# Mutating a minibinder against dTDP-4-dehydrorhamnose 3,5-epimerase

The target, a bacterial dTDP-4-dehydrorhamnose 3,5-epimerase: MVEGLEIRELTVHEDQRGWLVEILRDDESDYTPVMSYLSMTRSGLLRGPHEHREQTDCFCFVGNFRLYVWDNRKDSSTYLEKKVIDTKGIPTMAIVPAGIVHAYKNIGSSDGLVINMPDRLFMGEGKAEPVDEIRHEDDPSSPFQIED

The starting binder, 69 residues long: NAIEVDEEQLKLLKAWHKVLAKIYEKRGNTNVKREVEETDEKVILSLTYIAPDGGERRVDFPFNPKKAH

A model of the two together, with the target as the first chain:
Amino acid sequence: MVEGLEIRELTVHEDQRGWLVEILRDDESDYTPVMSYLSMTRSGLLRGPHEHREQTDCFCFVGNFRLYVWDNRKDSSTYLEKKVIDTKGIPTMAIVPAGIVHAYKNIGSSDGLVINMPDRLFMGEGKAEPVDEIRHEDDPSSPFQIED
Amino acid sequence: NAIEVDEEQLKLLKAWHKVLAKIYEKRGNTNVKREVEETDEKVILSLTYIAPDGGERRVDFPFNPKKAH
């Protein structure tokens, strides 16, 4: 089990009063996001692999995505373990800690939406800090290869 | 051009809209209000708020609903 990595399907609960979707609950997760952004990934396109030194990402995938994660934390018992998950059109949440290399590909036939709710501000308060991103996508010698 | 969304995607986006408002409040914005404009042809999820500098602000997220099955 990759420590701190959480991947789960999101479902709508309906009753006589209406509907409810729970994304984050304090009694199920202590994750506390500080910003959010929305992006679109066109069919067939890939984002990543990359990781963060301090930031945790909380992604919500809306569409048919293939998610790739590798544990790049050298002190982890799961160091370099890989996990590949297809969302299959089911809305899916992923909490991805710092040191987990991740990528996602839109394997659907239409545009896909990706929501991120990270626990750090992009470039810090007032954008005064460097980008917290370690990119691996252009390193052919890395162990973080995508073989589709 | 606004992204096409189906009914299940829109339910998730509306839930996200609530989480986004809470994030804005925690970041020091005040009078944060969610607004939803929904017709057969469009959906707009919006926040209105007062930024920490006192400025009134608005952000809109437009979507196109897919036709019913």

The site is a largely hydrophobic surface of target strands and loops, including Trp19, Ile23, Leu38, Val62 and Leu113, along with polar Ser36 and acidic Glu14, Asp26 and Glu125. The binder lays its first helix across it, with further contacts from its first and fourth strands. All structures and outcomes here are computed, not measured. Each mutant is built on and compared with the current lead, initially the starting binder.

## 1. Ala15Gly

Ala15, in the binder's helix, rests against target Val21 and Ile23. The mutant is predicted to bind less strongly than the current lead and has no reliable pose. Glycine removes a methyl group and loosens helices, and either effect could be responsible.

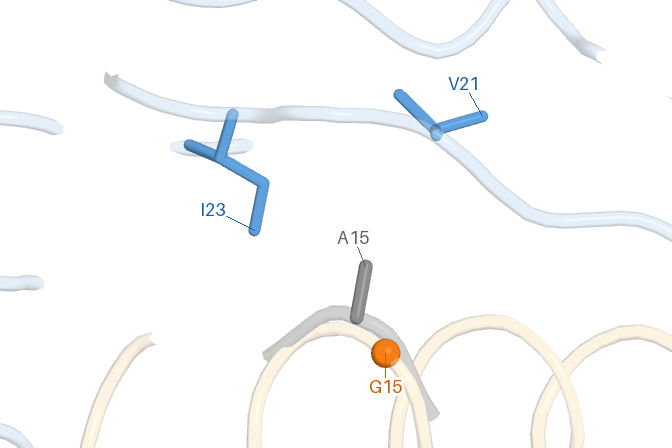
Ala15Gly, with the old side chain in gray, the new residue in orange, and target Val21 and Ile23 in blue. These views use one predicted model apiece and draw its polar contacts as dashes; the discussion ignores those that don't recur across predictions.

## 2. Leu12Thr, Leu13Trp and Phe63Arg

On the binder's helix, Leu12 touches target Leu10, Ile23 and Pro91, and Leu13 touches target Leu113. Phe63, on its fourth strand, meets target Leu38. The predicted outcome against the current lead is a loss. No dependable placement emerges. Added polarity or crowding could be at fault, but the mutations cannot be separated.

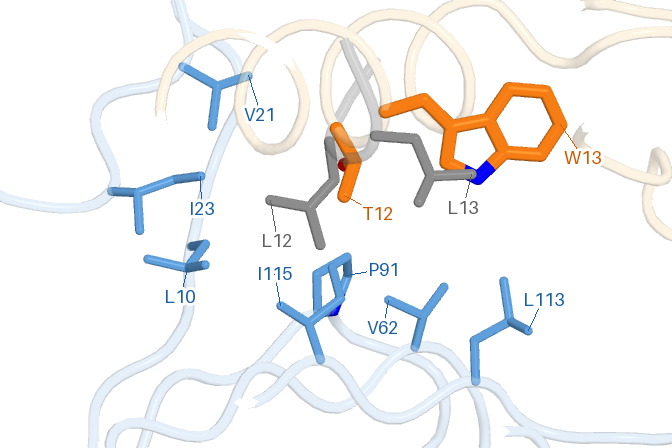
Leu12Thr and Leu13Trp, overlaid on the earlier pose near target Leu10, Ile23, Pro91 and Leu113.

## 3. Leu12Val, Phe61Ala and Phe63Asn

This mutant shortens binder Leu12, beside target Leu10, Ile23 and Pro91, and removes two fourth-strand rings: Phe63 contacts target Leu38, while Phe61 only grazes it. The expectation is that these mutations weaken binding. The pose is uncertain, and losing the rings may disturb the binder's fold as well as its interface.

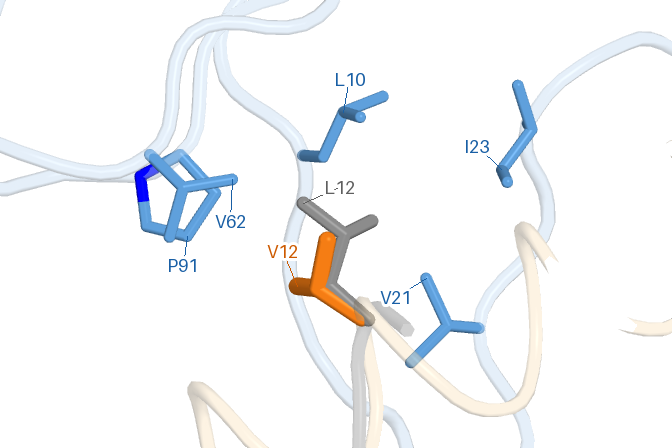
Leu12Val, overlaid on the earlier pose near target Leu10, Ile23 and Pro91.

## 4. Trp16Lys, Ile23Gln and Arg27Val

Along the binder's helix, Trp16 hydrogen-bonds to target Ser36 and touches Leu38 and Ile115. Binder Ile23 covers target Pro33, Val34 and Met35, while binder Arg27 meets target Val34 and Leu121 and pairs with Glu125. The mutant is modelled as binding less strongly than the current lead. Its contacts are unresolved, but it plausibly sacrifices both hydrophobic packing and a salt bridge.

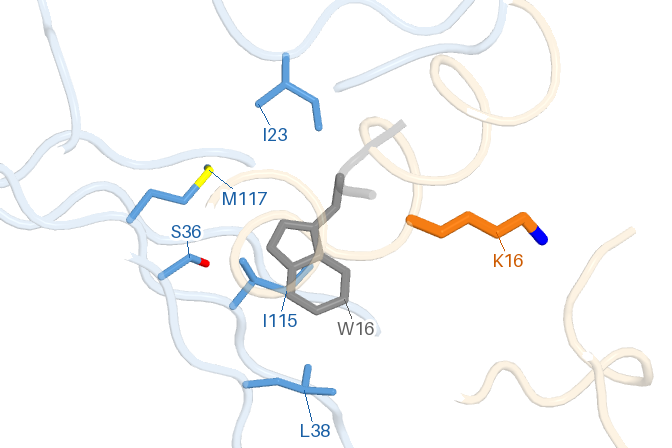
Trp16Lys, overlaid on the earlier pose near target Ser36, Leu38 and Ile115.

## 5. Glu8Met

Glu8, early in the binder's helix, only brushes target Val12. The computed outcome is a large gain, and this mutant becomes the current lead.

Met8 settles against target Val12, Val62 and Pro91, a nonpolar patch that probably suits a flexible hydrophobic chain better than a carboxylate. Nearby contacts shift too. Binder Gln9 gains a hydrogen bond to the target's Asp111 backbone and reaches Leu113, while binder Leu12 trades target Leu10 for Val21. Binder Ile3 and Lys11 lose target Leu113 and Val12, respectively.

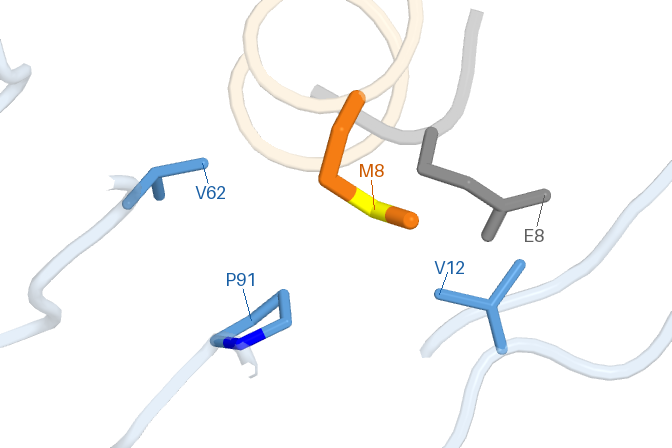
Glu8Met with target Val12, Val62 and Pro91.

## 6. Trp16Phe

Binder Trp16 combines a hydrogen bond to target Ser36 with packing against Leu38 and Ile115. The prediction is that phenylalanine greatly weakens binding. No trustworthy pose results. The smaller ring lacks the indole NH, which suggests that aromatic character alone is insufficient.

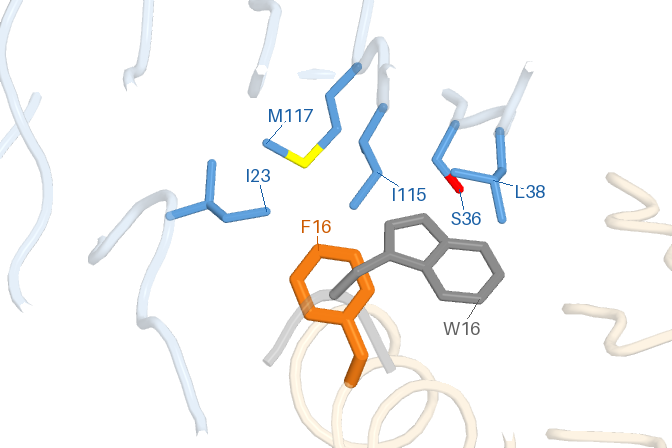
Trp16Phe with target Ser36, Leu38 and Ile115.

## 7. Leu20Phe, Lys22His and Arg27Lys

In the binder's helix, Leu20 and Lys22 lightly touch target Ser36 and Asp26, respectively. Binder Arg27 contacts target Leu121 and forms a salt bridge with Glu125. The mutant is predicted to bind far less strongly than the current lead. Without a settled pose, contacts cannot explain which change matters.

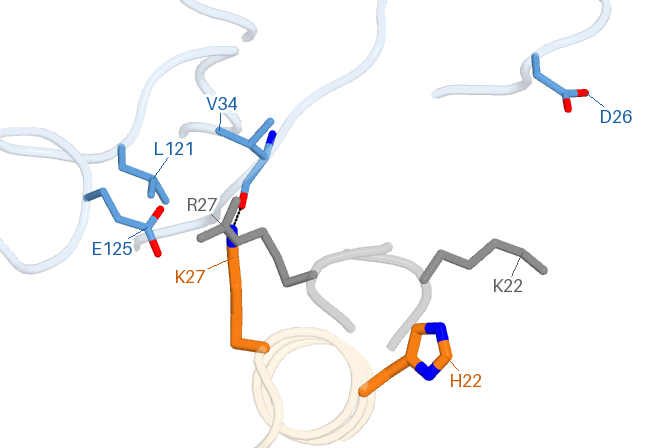
Arg27Lys and Lys22His with target Asp26, Val34, Leu121 and Glu125.

## 8. Trp16Gln

An amide replaces the binder's indole beside target Ser36, Leu38 and Ile115. The modelled outcome against the current lead is a large loss, with placement uncertain. Glutamine can donate a hydrogen bond but probably cannot replace the ring's broad nonpolar surface.

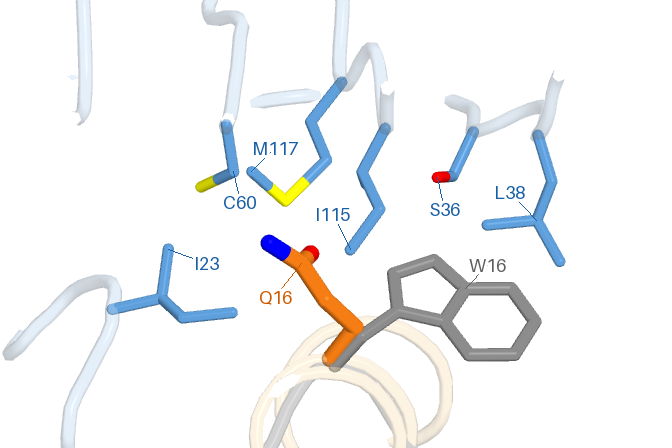
Trp16Gln, overlaid on the earlier pose near target Ser36, Leu38 and Ile115.

## 9. Phe63Tyr

This mutation adds a hydroxyl to the binder's fourth-strand ring, which lies against target Leu38. It is expected to weaken binding sharply. The complex is poorly defined, but the hydroxyl may be crowded or lack a partner in these nonpolar surroundings.

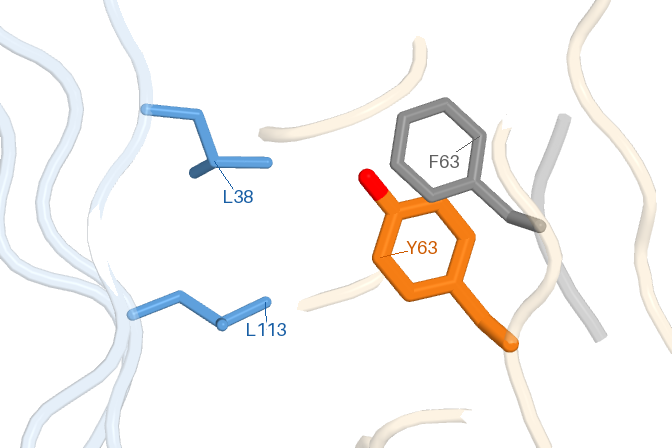
Phe63Tyr with target Leu38 and Leu113.

## 10. Gln9Phe

Gln9, in the binder's helix, touches target Val62 and Leu113 and hydrogen-bonds to the Asp111 backbone. The mutant is computed to bind much less strongly than the current lead and finds no convincing pose. Phenylalanine cannot make that bond and may be too bulky here.

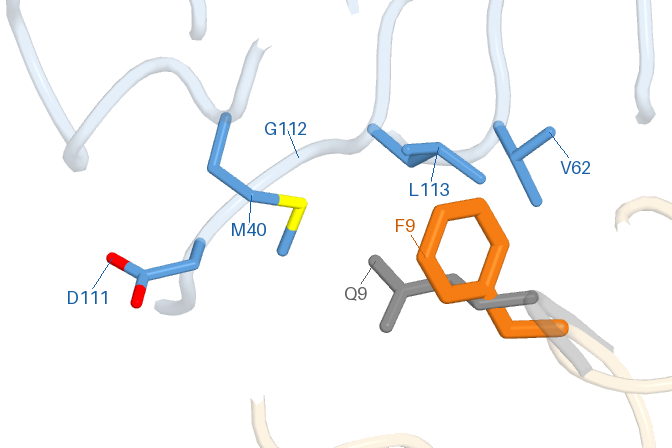
Gln9Phe, overlaid on the earlier pose near target Val62, Asp111 and Leu113.

## 11. Leu10Asn, Ile23Met and Lys26Leu

Along the helix, binder Leu10 grazes target Trp19, binder Ile23 covers the target loop from Pro33 to Met35, and binder Lys26 meets target Thr32. The predicted outcome is a large loss. The new contacts are unknown. A poorer fit along that loop is possible, though no single mutation can be blamed.

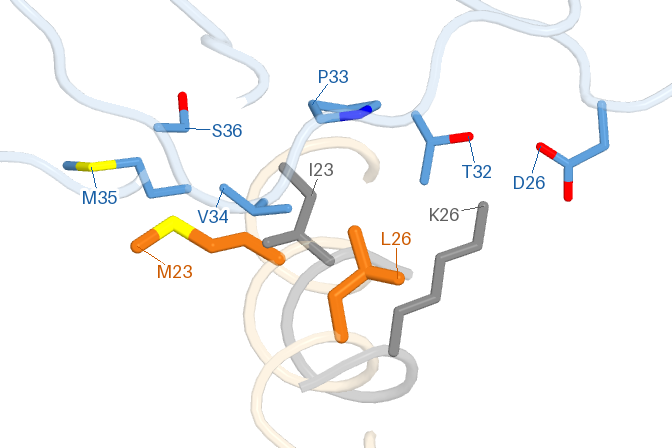
Ile23Met and Lys26Leu, overlaid on the earlier pose near target Thr32, Pro33, Val34 and Met35.

## 12. Trp16Tyr

Tyrosine offers a ring and a hydrogen-bond donor where binder Trp16 meets target Ser36, Leu38 and Ile115. The expectation is that it greatly weakens binding. No reliable pose is found. Taken with the other replacements, this suggests that the site favors the indole's particular size and donor position.

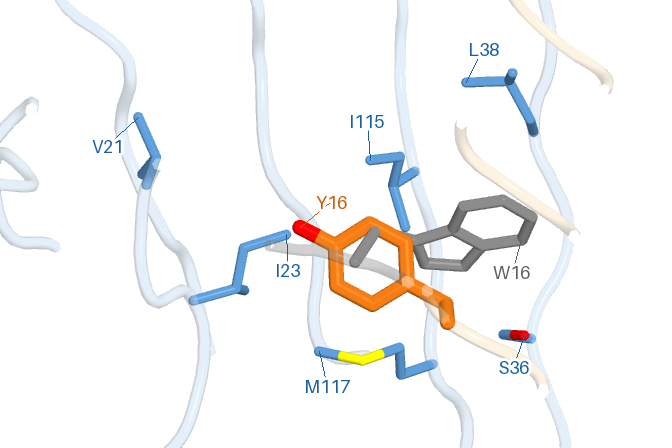
Trp16Tyr with target Ser36, Leu38 and Ile115.

## 13. Lys26Met

Lys26, late in the binder's helix, leans on target Thr32. The mutant is predicted to bind far less strongly than the current lead, and its position on the target is unclear. Methionine keeps a long chain but drops the positive charge, which may matter near target Asp26.

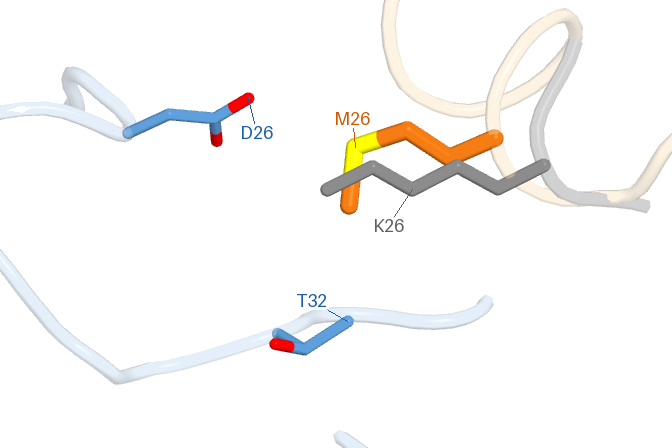
Lys26Met with target Asp26 and Thr32.

## 14. Leu12Val, Leu13Ala and Lys26Arg

In the current lead's helix, Leu12 touches target Val21, Ile23, Val62 and Pro91. Binder Leu13 meets target Leu38 and Leu113, and binder Lys26 meets target Thr32. The computed outcome is a gain, and all three mutations join Met8 in the current lead.

Binder Val12 keeps only target Val62 and Pro91, and binder Ala13 makes no lasting contact. Binder Arg26 retains target Thr32 and hydrogen-bonds to the Pro33 backbone, while binder Gln9 adds a bond to the target's Val62 backbone. These bonds may outweigh the lost packing, but credit belongs to the combination. Leu12Val also appears in mutant 3, so a losing combination need not condemn each member.

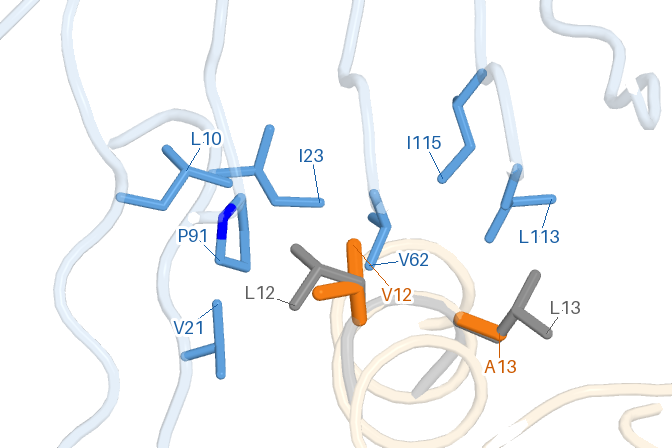
Leu12Val and Leu13Ala with target Val21, Ile23, Val62, Pro91 and Leu113.

## 15. Lys14Phe

Lys14, in the binder's helix, lies against target Trp19. The prediction is that phenylalanine strengthens binding, making this the current lead. Phe14 keeps the same partner, and its ring probably matches the flat indole better than a flexible, charged chain does. Elsewhere, binder Val19 gains contact with target Ile23, and binder Lys22 forms a salt bridge with target Asp26.

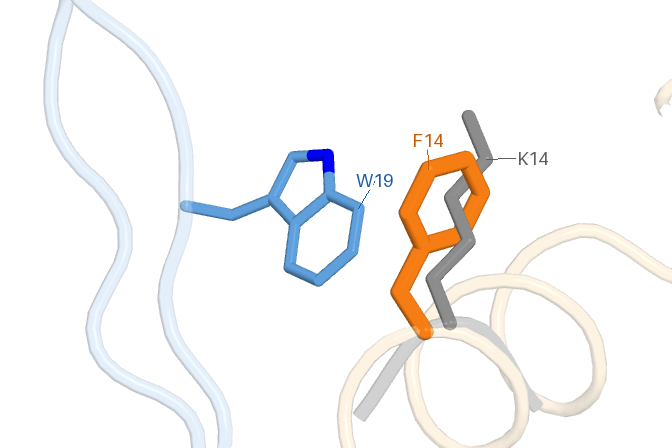
Lys14Phe with target Trp19.

## 16. Leu47Ile

Leu47, on the binder's third strand, has no persistent contact with the target. The mutant is modelled as binding about as strongly as the current lead, so leucine stays. Ile47 is likewise off the interface. The salt bridge from binder Lys22 to target Asp26 disappears, suggesting that it contributes little.

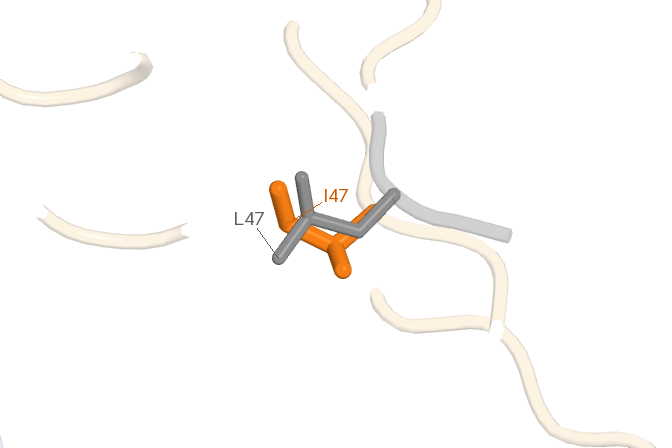
Leu47Ile, with no target residue close enough to be drawn.

## 17. Gln9Ser

Binder Gln9 now hydrogen-bonds to the backbones of target Val62 and Asp111 and nestles against Val62 and Leu113. The predicted outcome against the current lead is a large loss.

Ser9 keeps only target Leu113 and is probably too short to make those bonds. Binder Met8 also loses target Val62, and binder Val19 loses target Ile23 and Met117. Binder Leu20 reaches target Ser36, and binder Arg26 and Lys66 form salt bridges with target Asp26 and Asp111, respectively, but these apparently do not compensate.

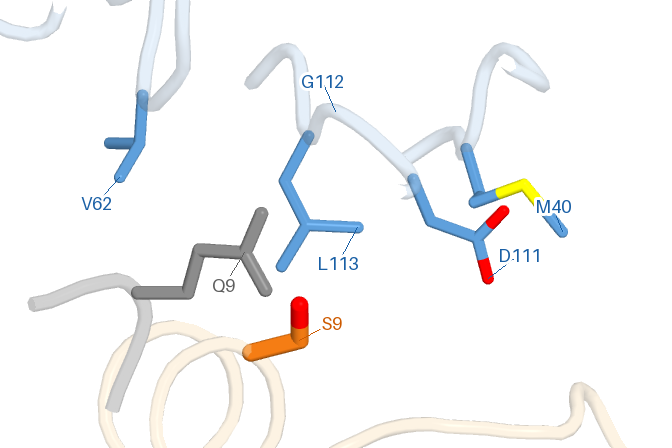
Gln9Ser with target Val62, Asp111 and Leu113.

## What this target wants

The best design is mutant 15, carrying Glu8Met, Leu12Val, Leu13Ala, Lys14Phe and Lys26Arg. Its interface is confidently modelled, and its predicted binding is far better than the starting binder's.

Its sequence: NAIEVDEMQLKVAFAWHKVLAKIYERRGNTNVKREVEETDEKVILSLTYIAPDGGERRVDFPFNPKKAH

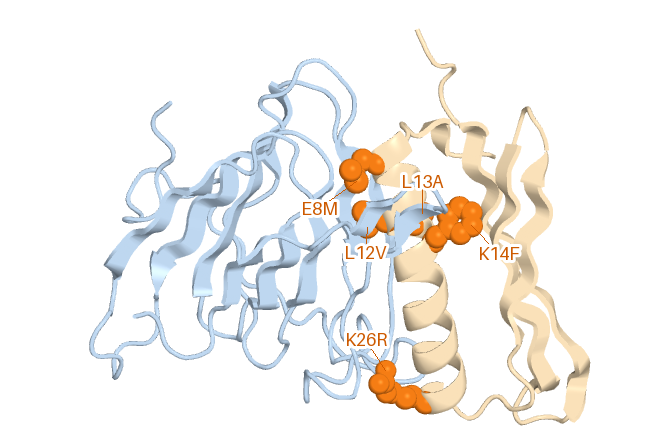
The final complex, with the target pale blue, the binder pale orange and side chains that differ from the start as orange spheres.

The predictions favor a helix that combines hydrophobic packing with well-placed hydrogen bonds. Single mutations support binder Met8 against target Val12, Val62 and Pro91, binder Gln9 reaching the target backbone, and binder Trp16 at target Ser36, Leu38 and Ile115. They also support binder Phe14 against target Trp19, binder Ala15 against target Val21 and Ile23, and, from the sheet, binder Phe63 against target Leu38.

Binder position 26 appears to prefer a long, positive side chain. The binder's smaller Val12 and Ala13, its hydrophobic Ile23 on the target loop and its Arg27 opposite target Glu125 belong to the favored design, but are tested only in combinations.

The predictions argue against swapping the binder's Trp16 for a smaller ring or polar chain, replacing its Gln9 with a short or aromatic residue, placing glycine at position 15, removing the charge at position 26, or adding a hydroxyl to its Phe63.